Researcher: The binder covers a stretch of helix and loop, carrying both acidic and hydrophobic side chains, on an Abi-like family protein from Francisella.

The target sequence is MKQINIQKFITAKRIAKYSSLESYKLNILESQKYYSSLSILEVSLRNAIDFYFTERYGESWTDLLDIFKYKEISKIEEAKNFLKLKQEECTKDKIVAELNFGFCTSLFSKTYEEQMRKNNLIKIFNNLPKNKQINRAYLSRKLNNIRNFRNRIFHYEKIINKPEYLNIENDINEILEFLDKEILGFSIGLNI

The starting 64-residue minibinder is MAGLTPPEVLRAEDADPDFQLFRAFFLLYLAARARNPGGERSPEARYYNRLSKRYFERGKRRLR

The two are predicted to dock like this:
Amino acid sequence: MKQINIQKFITAKRIAKYSSLESYKLNILESQKYYSSLSILEVSLRNAIDFYFTERYGESWTDLLDIFKYKEISKIEEAKNFLKLKQEECTKDKIVAELNFGFCTSLFSKTYEEQMRKNNLIKIFNNLPKNKQINRAYLSRKLNNIRNFRNRIFHYEKIINKPEYLNIENDINEILEFLDKEILGFSIGLNI
Amino acid sequence: MAGLTPPEVLRAEDADPDFQLFRAFFLLYLAARARNPGGERSPEARYYNRLSKRYFERGKRRLR
């Protein structure tokens, strides 16, 4: 009897990508499962990168143009302009807080090979396994897939029945564990 | 930890005419992106972004 007017809240085009309304509901439920772990991953990775770059380049690393490619500098300059428009100070901590997950994952591209060589990765990921070949390229592949997944979830797009996401939960948990021995347990605890 | 970038590095980049033009055209890009339909893909926004990138790359070549 209580029929929801689906067209008022969800476009027909978005529903048409699913085999049924039941399939659409399953996609929403599956997406909700990841909000906490993805949020923790994004904040933790950003803070770990900020700590590493602060050690390597100093507290003003967001002002150094010569260590970044245009794409990354553009995101830093956009963050600075946003703070300026809000009439907030452009402190490093405020700039870093405005950098999105895509900025963080882009730092693992081949362009940043020197900064992200294995002996430097331990400064970001304090629990890398000793017996496995975890390098920049491995992390780049995992983080890019997680970023695409995160973007689909946060834009309320389909994630179910996509082969690229079959192992996504394990991949998220693996990165969380690489960042810190205890962070996976904390993330699981928030999901109850 | 040190906490400060050396003043020489900051002053060199801030004073460089190419990096100043990079920042000027980047601000024009942001404005064009905000006011045009199509946003960052609008012809005006793309034009200013190309100029911004050109001066950024020119400044970096000089500092290598």

How do they meet?

Modeller: The binder's first helix lies by the target loop around Leu65, its second runs along target Glu77 and Glu78, and its third covers target Tyr70. All structures and changes in binding here are computed, with none confirmed by measurement.

Researcher: The first trial combines E13L and S52D. Binder Glu13 hydrogen-bonds to the backbone of target Leu65 and Asp66, and binder Ser52 to target Tyr70. What happens?

Modeller: Predicted binding is much weaker, and no reliable pose emerges. Leucine's side chain cannot hydrogen-bond, and aspartate brings negative charge toward an acidic surface. Either could be responsible.

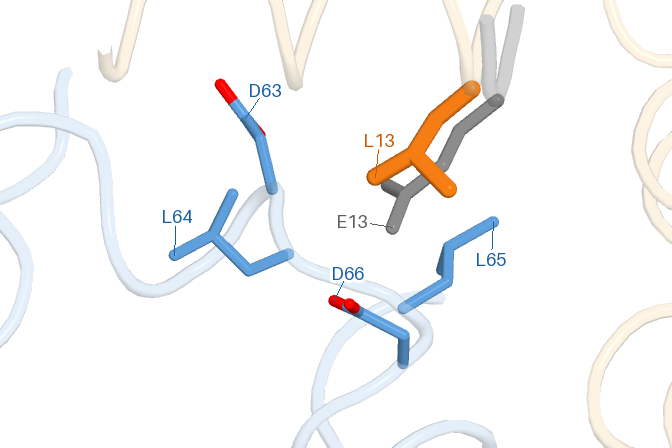
E13L beside target Asp63, Leu64, Leu65 and Asp66, with the old side chain gray, the new one orange and target residues blue. Only one of the repeated predictions is pictured each time, with dashes for its possible hydrogen bonds; some don't hold up in repeat predictions, and the text doesn't count them.

Researcher: What about F19V alone? Binder Phe19 rests against target Leu65.

Modeller: It is predicted to destabilize the complex greatly, leaving the binder's placement uncertain. Valine is much smaller, so lost hydrophobic contact may matter in this sequence.

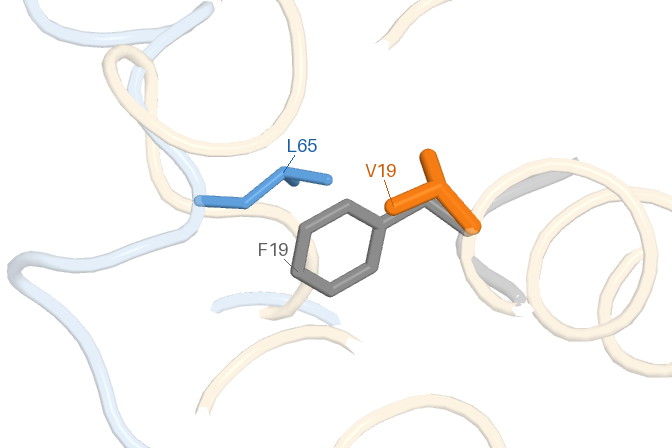
F19V overlaid on the earlier pose, with target Leu65.

Researcher: Next is F26Q. The binder's Phe26 lies across target Ser74, Glu77 and Glu78.

Modeller: By the model, this variant is far less likely to bind, and it has no dependable pose. A flat ring can cover the carbon portions of glutamate side chains, which flexible, polar glutamine probably does poorly.

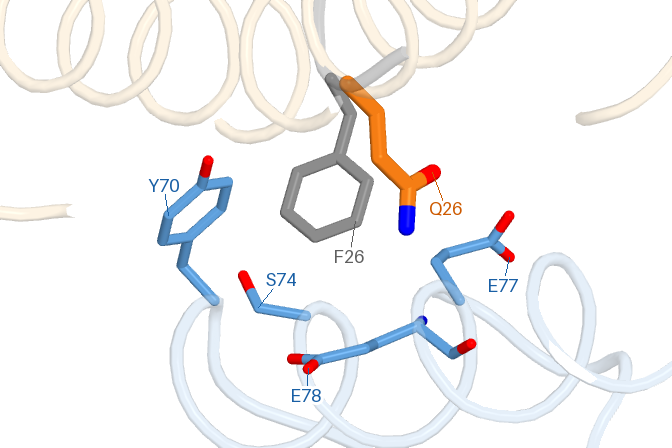
F26Q overlaid on the earlier pose, with target Tyr70, Ser74, Glu77 and Glu78.

Researcher: And N49L, S52N and K53M? All three original residues touch target Tyr70, with Asn49 and Ser52 hydrogen-bonding to it.

Modeller: Predicted binding falls sharply, with no clear docking arrangement. Changing so much around one tyrosine may spoil its fit, though no single replacement can be blamed. The starting sequence remains the working design.

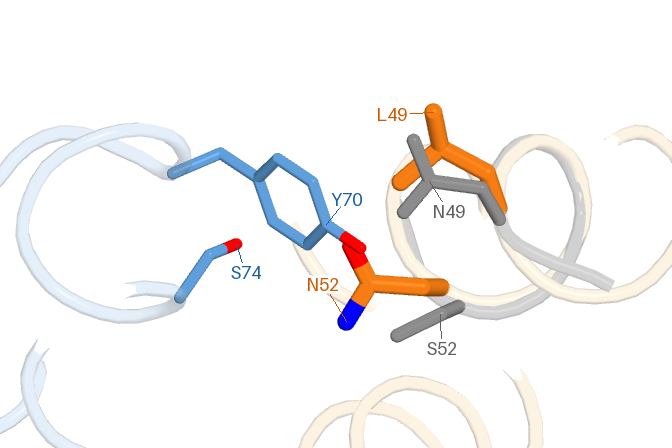
N49L and S52N overlaid on the earlier pose, with target Tyr70 and Ser74.

Researcher: This trial pairs F19V with Y47R. Binder Phe19 contacts target Leu65, while binder Tyr47 has no consistent contact with the target.

Modeller: The pair is predicted to stabilize the complex, and both enter the working design. Val19 still touches Leu65, and the pose shifts: binder Arg11 replaces Leu10 against target Asp63, and binder Leu63 reaches target Leu65. Since F19V alone fares badly, Y47R makes the difference here. Yet Arg47 has no lasting target contact either, so the contacts do not explain why.

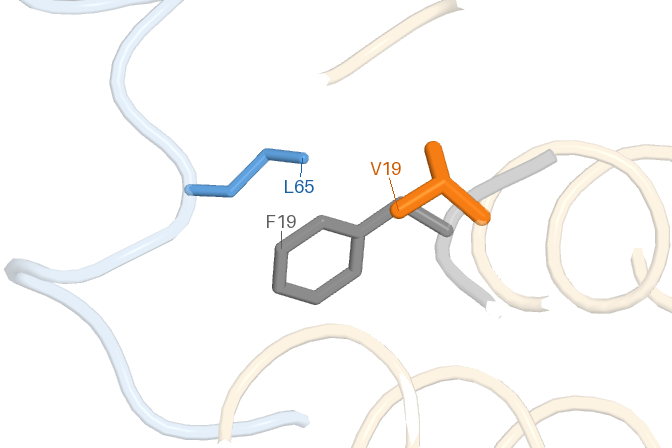
F19V beside target Leu65.

Researcher: How do R23E, L27Y and K60L fare? Binder Arg23 forms a salt bridge with target Glu77, and Leu27 grazes target Asn81. Binder Lys60 touches target Asp66 and hydrogen-bonds to the backbone of target Phe68.

Modeller: They are predicted to destabilize the complex severely, and the pose is unresolved. Glu23 would face a like charge, and Leu60 could not keep the side-chain hydrogen bond. Both are plausible costs, as is the bulk of Tyr27.

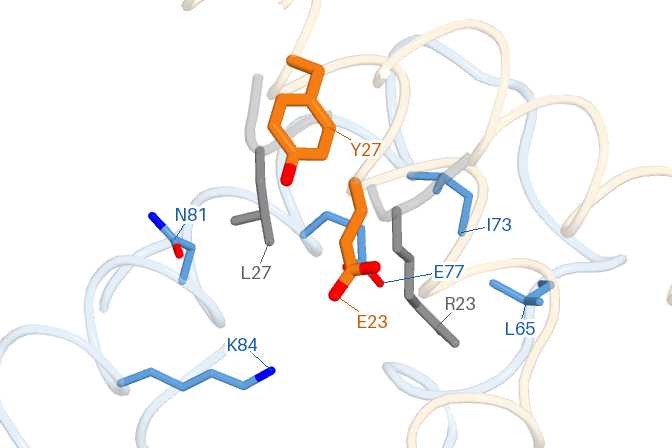
R23E and L27Y overlaid on the earlier pose, with target Leu65, Ile73, Glu77, Asn81 and Lys84.

Researcher: Consider E13Q, N49E and K53E. Binder Glu13 now just rests on target Leu65. Binder Asn49 and Lys53 touch target Tyr70, the asparagine with a hydrogen bond.

Modeller: Predicted binding is stronger, so all three are carried forward. Gln13 hydrogen-bonds to the backbone of target Asp63 and Leu65, while Glu49 and Glu53 lie against Tyr70 without hydrogen bonds to it. Binder Leu10 returns to Asp63, and the contacts of binder Arg11 and Leu63 go. A neutral amide that can donate hydrogen bonds plausibly suits this acidic loop, but its contribution is not isolated.

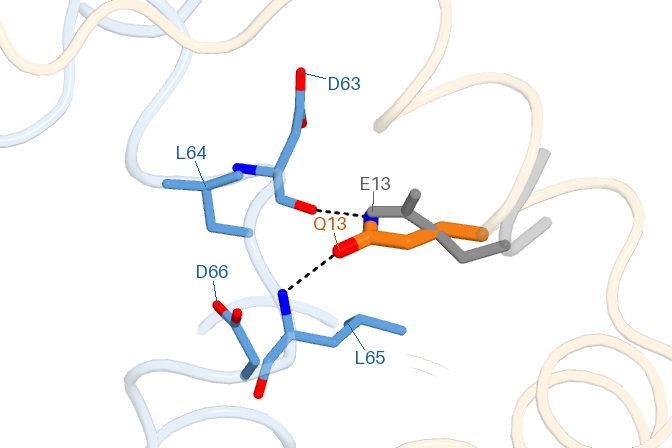
E13Q beside target Asp63, Leu64, Leu65 and Asp66.

Researcher: What follows from F26Y, L30R and E57M? Binder Phe26 covers target Ser74, Glu77 and Glu78, Leu30 meets target Glu78 and Asn81, and Glu57 only brushes target Tyr70.

Modeller: The model makes this variant much less likely to bind. It docks differently, with binder Tyr26 on target Asn161 and Pro163, binder Met57 on target Leu26 and Glu30, and Arg30 without a stable partner. The added hydroxyl or the long, charged arginine may fit the original site poorly.

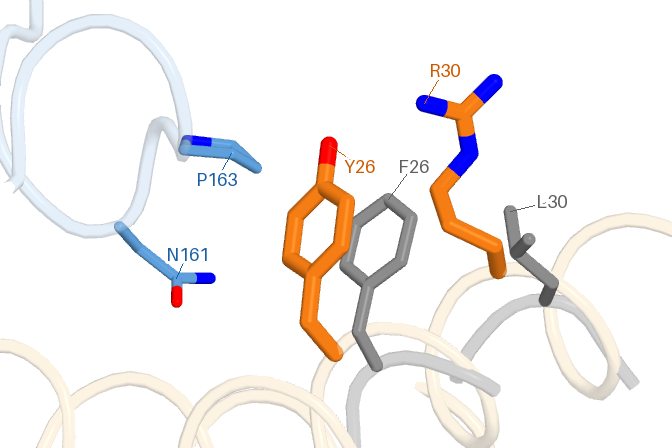
F26Y and L30R, with the old binder overlaid on the new pose, and target Asn161 and Pro163.

Researcher: Now take F22K, L30I and K60P. Binder Phe22 sits against target Tyr70, Ile73 and Glu77. Binder Leu30 touches target Glu78 and Asn81, and Lys60 holds the target loop at Asp66 and Phe68.

Modeller: Predicted binding is far weaker, without a trustworthy pose. Lysine would put a charge on a largely hydrophobic patch, and proline tends to disrupt helices. Those likely costs cannot be separated from the change of shape at binder position 30.

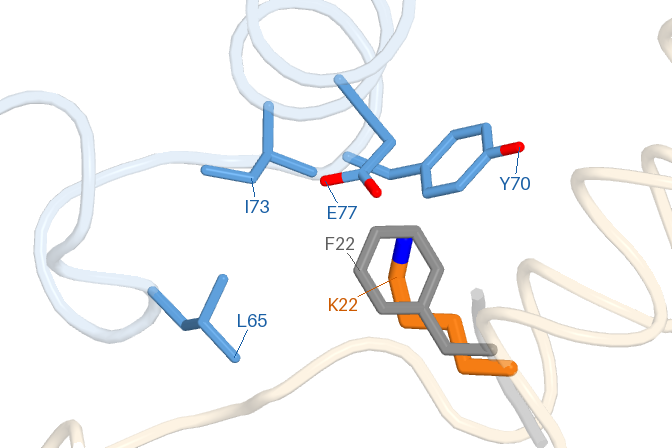
F22K overlaid on the earlier pose, with target Leu65, Tyr70, Ile73 and Glu77.

Researcher: E53K by itself restores the binder's original lysine. Glu53 currently lies against target Tyr70.

Modeller: This replacement is predicted to stabilize the complex and joins the working design. Lys53 touches the same tyrosine, so the contacts alone give no reason. Positive charge may suit the acidic target surface, or binder Glu49 and Glu57, each a helical turn away. It also suggests that the earlier gain comes from E13Q, N49E or both, despite K53E.

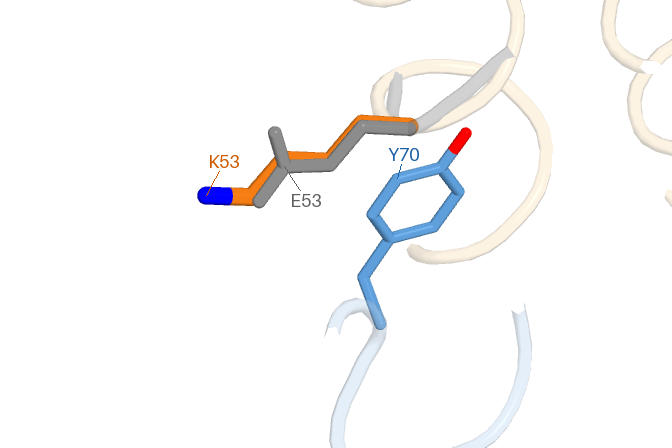
E53K beside target Tyr70.

Researcher: What about F22V with L30F? Binder Phe22 spans target Tyr70, Ile73 and Glu77, and Leu30 rests on target Glu78 and Asn81.

Modeller: A large drop in binding is predicted. Val22 keeps no regular target contact. Phe30 reaches Glu77, Glu78 and Asn81, but binder Phe26 loses Glu78. New contacts near the binder's N-terminus, with target Tyr57 and Leu64, do not compensate. Valine is probably too short to fill the ring's place, and Phe30 may also crowd its neighbour.

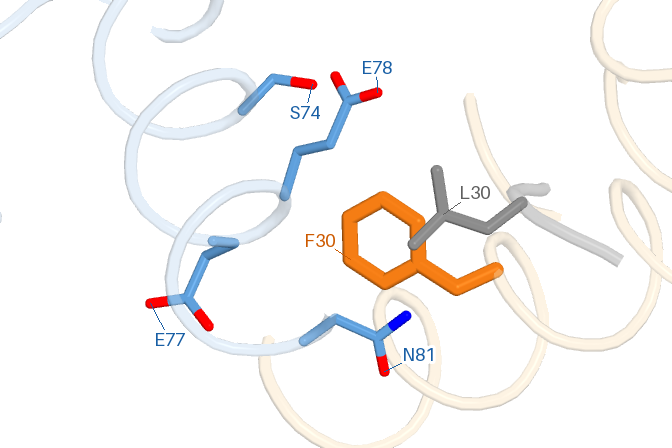
L30F beside target Ser74, Glu77, Glu78 and Asn81.

Researcher: Another trial has L10V, S52Q and F56M. Binder Leu10 touches target Asp63, and Ser52 hydrogen-bonds to target Tyr70. Binder Phe56 nestles among target Leu65, Lys69, Tyr70 and Ile73.

Modeller: This design is much less likely to bind, by the model, and settles into no convincing pose. Methionine lacks the ring's broad face, glutamine may be too long for serine's place, and valine shortens the reach to Asp63. Any of these could contribute.

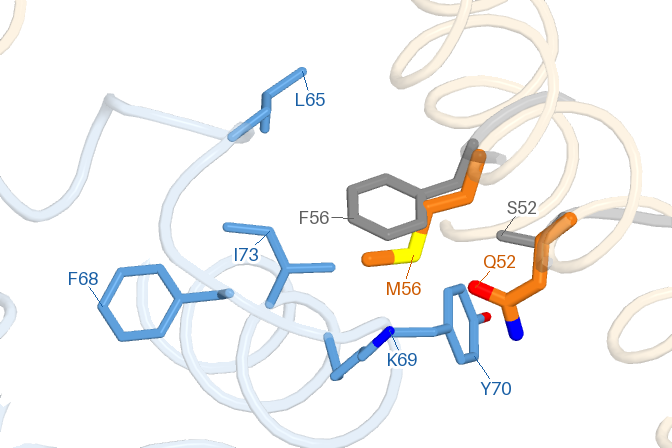
F56M and S52Q overlaid on the earlier pose, with target Leu65, Phe68, Lys69, Tyr70 and Ile73.

Researcher: And L30Y, F56E and E57Q? Binder Leu30 lies on target Glu78 and Asn81, Phe56 occupies that patch around target Ile73, and Glu57 skims target Tyr70.

Modeller: Together they are predicted to destabilize the complex greatly, and the binder cannot be placed with confidence. Burying glutamate against leucine and isoleucine is a likely penalty, though the other replacements may share the blame.

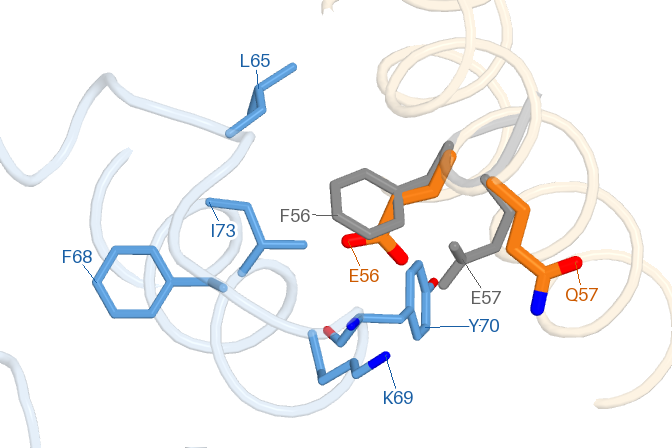
F56E and E57Q overlaid on the earlier pose, with target Leu65, Phe68, Lys69, Tyr70 and Ile73.

Researcher: How about V19M and E49L? Binder Val19 touches target Leu65, and Glu49 touches target Tyr70.

Modeller: Predicted binding is weaker. Both new residues keep those partners, and binder Arg23 gains packing against target Glu77. However, binder Ser52 loses its packing against Tyr70, and binder Phe56 loses target Lys69. The replacements may nudge the third helix out of its closest fit.

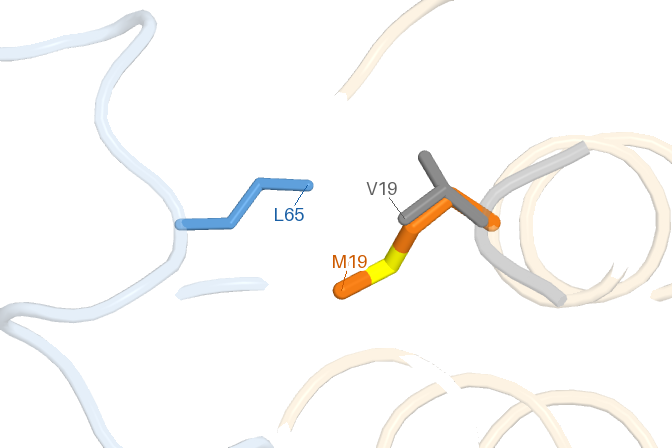
V19M beside target Leu65.

Researcher: Then come R23K, L27A and E49K. Binder Arg23 has its salt bridge to target Glu77, Leu27 now rests on target Asn81, and Glu49 lies against target Tyr70.

Modeller: Predicted binding is about unchanged, so the working design stays. Lys23 touches Glu77 without the salt bridge and sits near the like charge of target Lys80. Ala27 hardly reaches Asn81, Lys49 still meets Tyr70, and binder Leu10 gains target Leu64. These positions seem tolerant, although gains and losses could be cancelling.

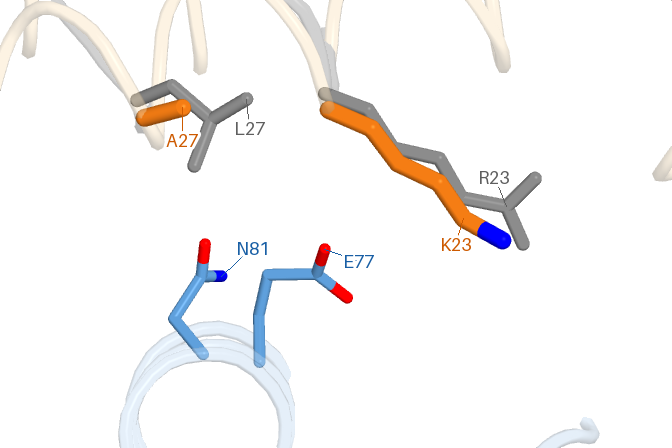
R23K and L27A beside target Glu77 and Asn81.

Researcher: What do L10Y, F22N and K53V do? Binder Leu10 contacts target Asp63, Phe22 covers target Tyr70, Ile73 and Glu77, and Lys53 leans on Tyr70.

Modeller: Predicted binding weakens greatly, and no firm pose results. Small, polar asparagine would probably leave the hydrophobic patch poorly covered. That fits the other losses involving Phe22, though each includes further replacements.

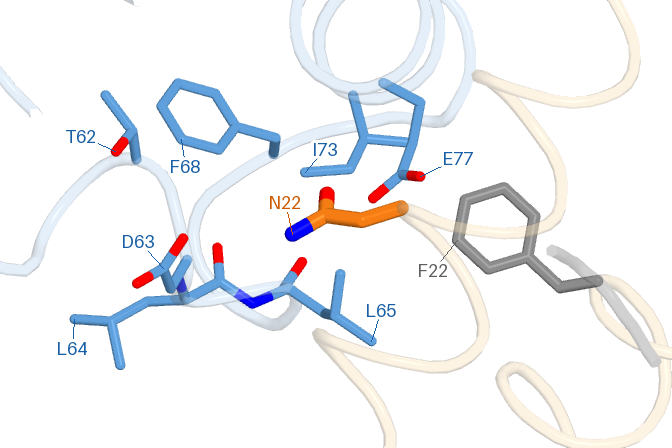
F22N overlaid on the earlier pose, with target Thr62, Asp63, Leu64, Leu65, Phe68, Ile73 and Glu77.

Researcher: Which design is best overall?

Modeller: The one carrying E13Q, F19V, Y47R and N49E, with Lys53 restored. Its predicted binding is much stronger than the starting design's, and its interface is modelled with confidence.

Its sequence is MAGLTPPEVLRAQDADPDVQLFRAFFLLYLAARARNPGGERSPEARRYERLSKRYFERGKRRLR

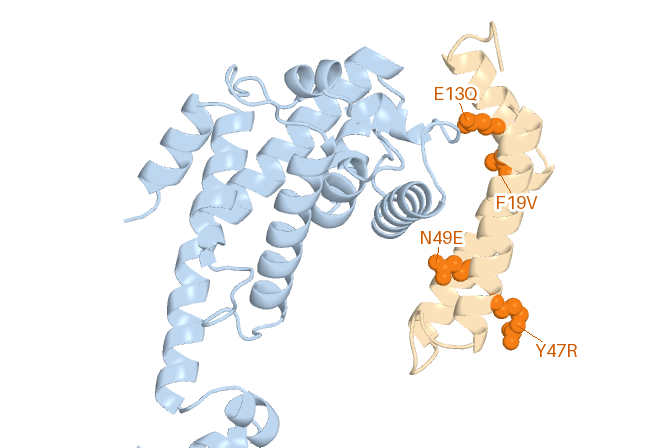
The whole final complex, with the target pale blue, the binder pale orange and side chains that differ from the start as orange spheres.

Researcher: So what does this target want from a binder?

Modeller: The predictions favor phenylalanines at binder positions 22, 26 and 56, covering the target from Leu65 through Tyr70 and Ile73 to Glu78, with Leu30 alongside. Only Phe26 has support from a single replacement. Around target Tyr70, they favor a small hydrogen-bonding Ser52 and lysine over glutamate at 53, while position 49 seems to accept either charge.

At the target loop, the best design uses binder Gln13 and Lys60 for backbone hydrogen bonds, and Val19, which is favored only in the company of Arg47. Binder Arg23 and Arg33 pair with target Glu77 and Glu78, though the Arg23 salt bridge appears dispensable. The predictions argue against shrinking the central rings or making them polar, against acid facing the target's glutamates, and against removing the hydrogen-bonding groups that meet the loop.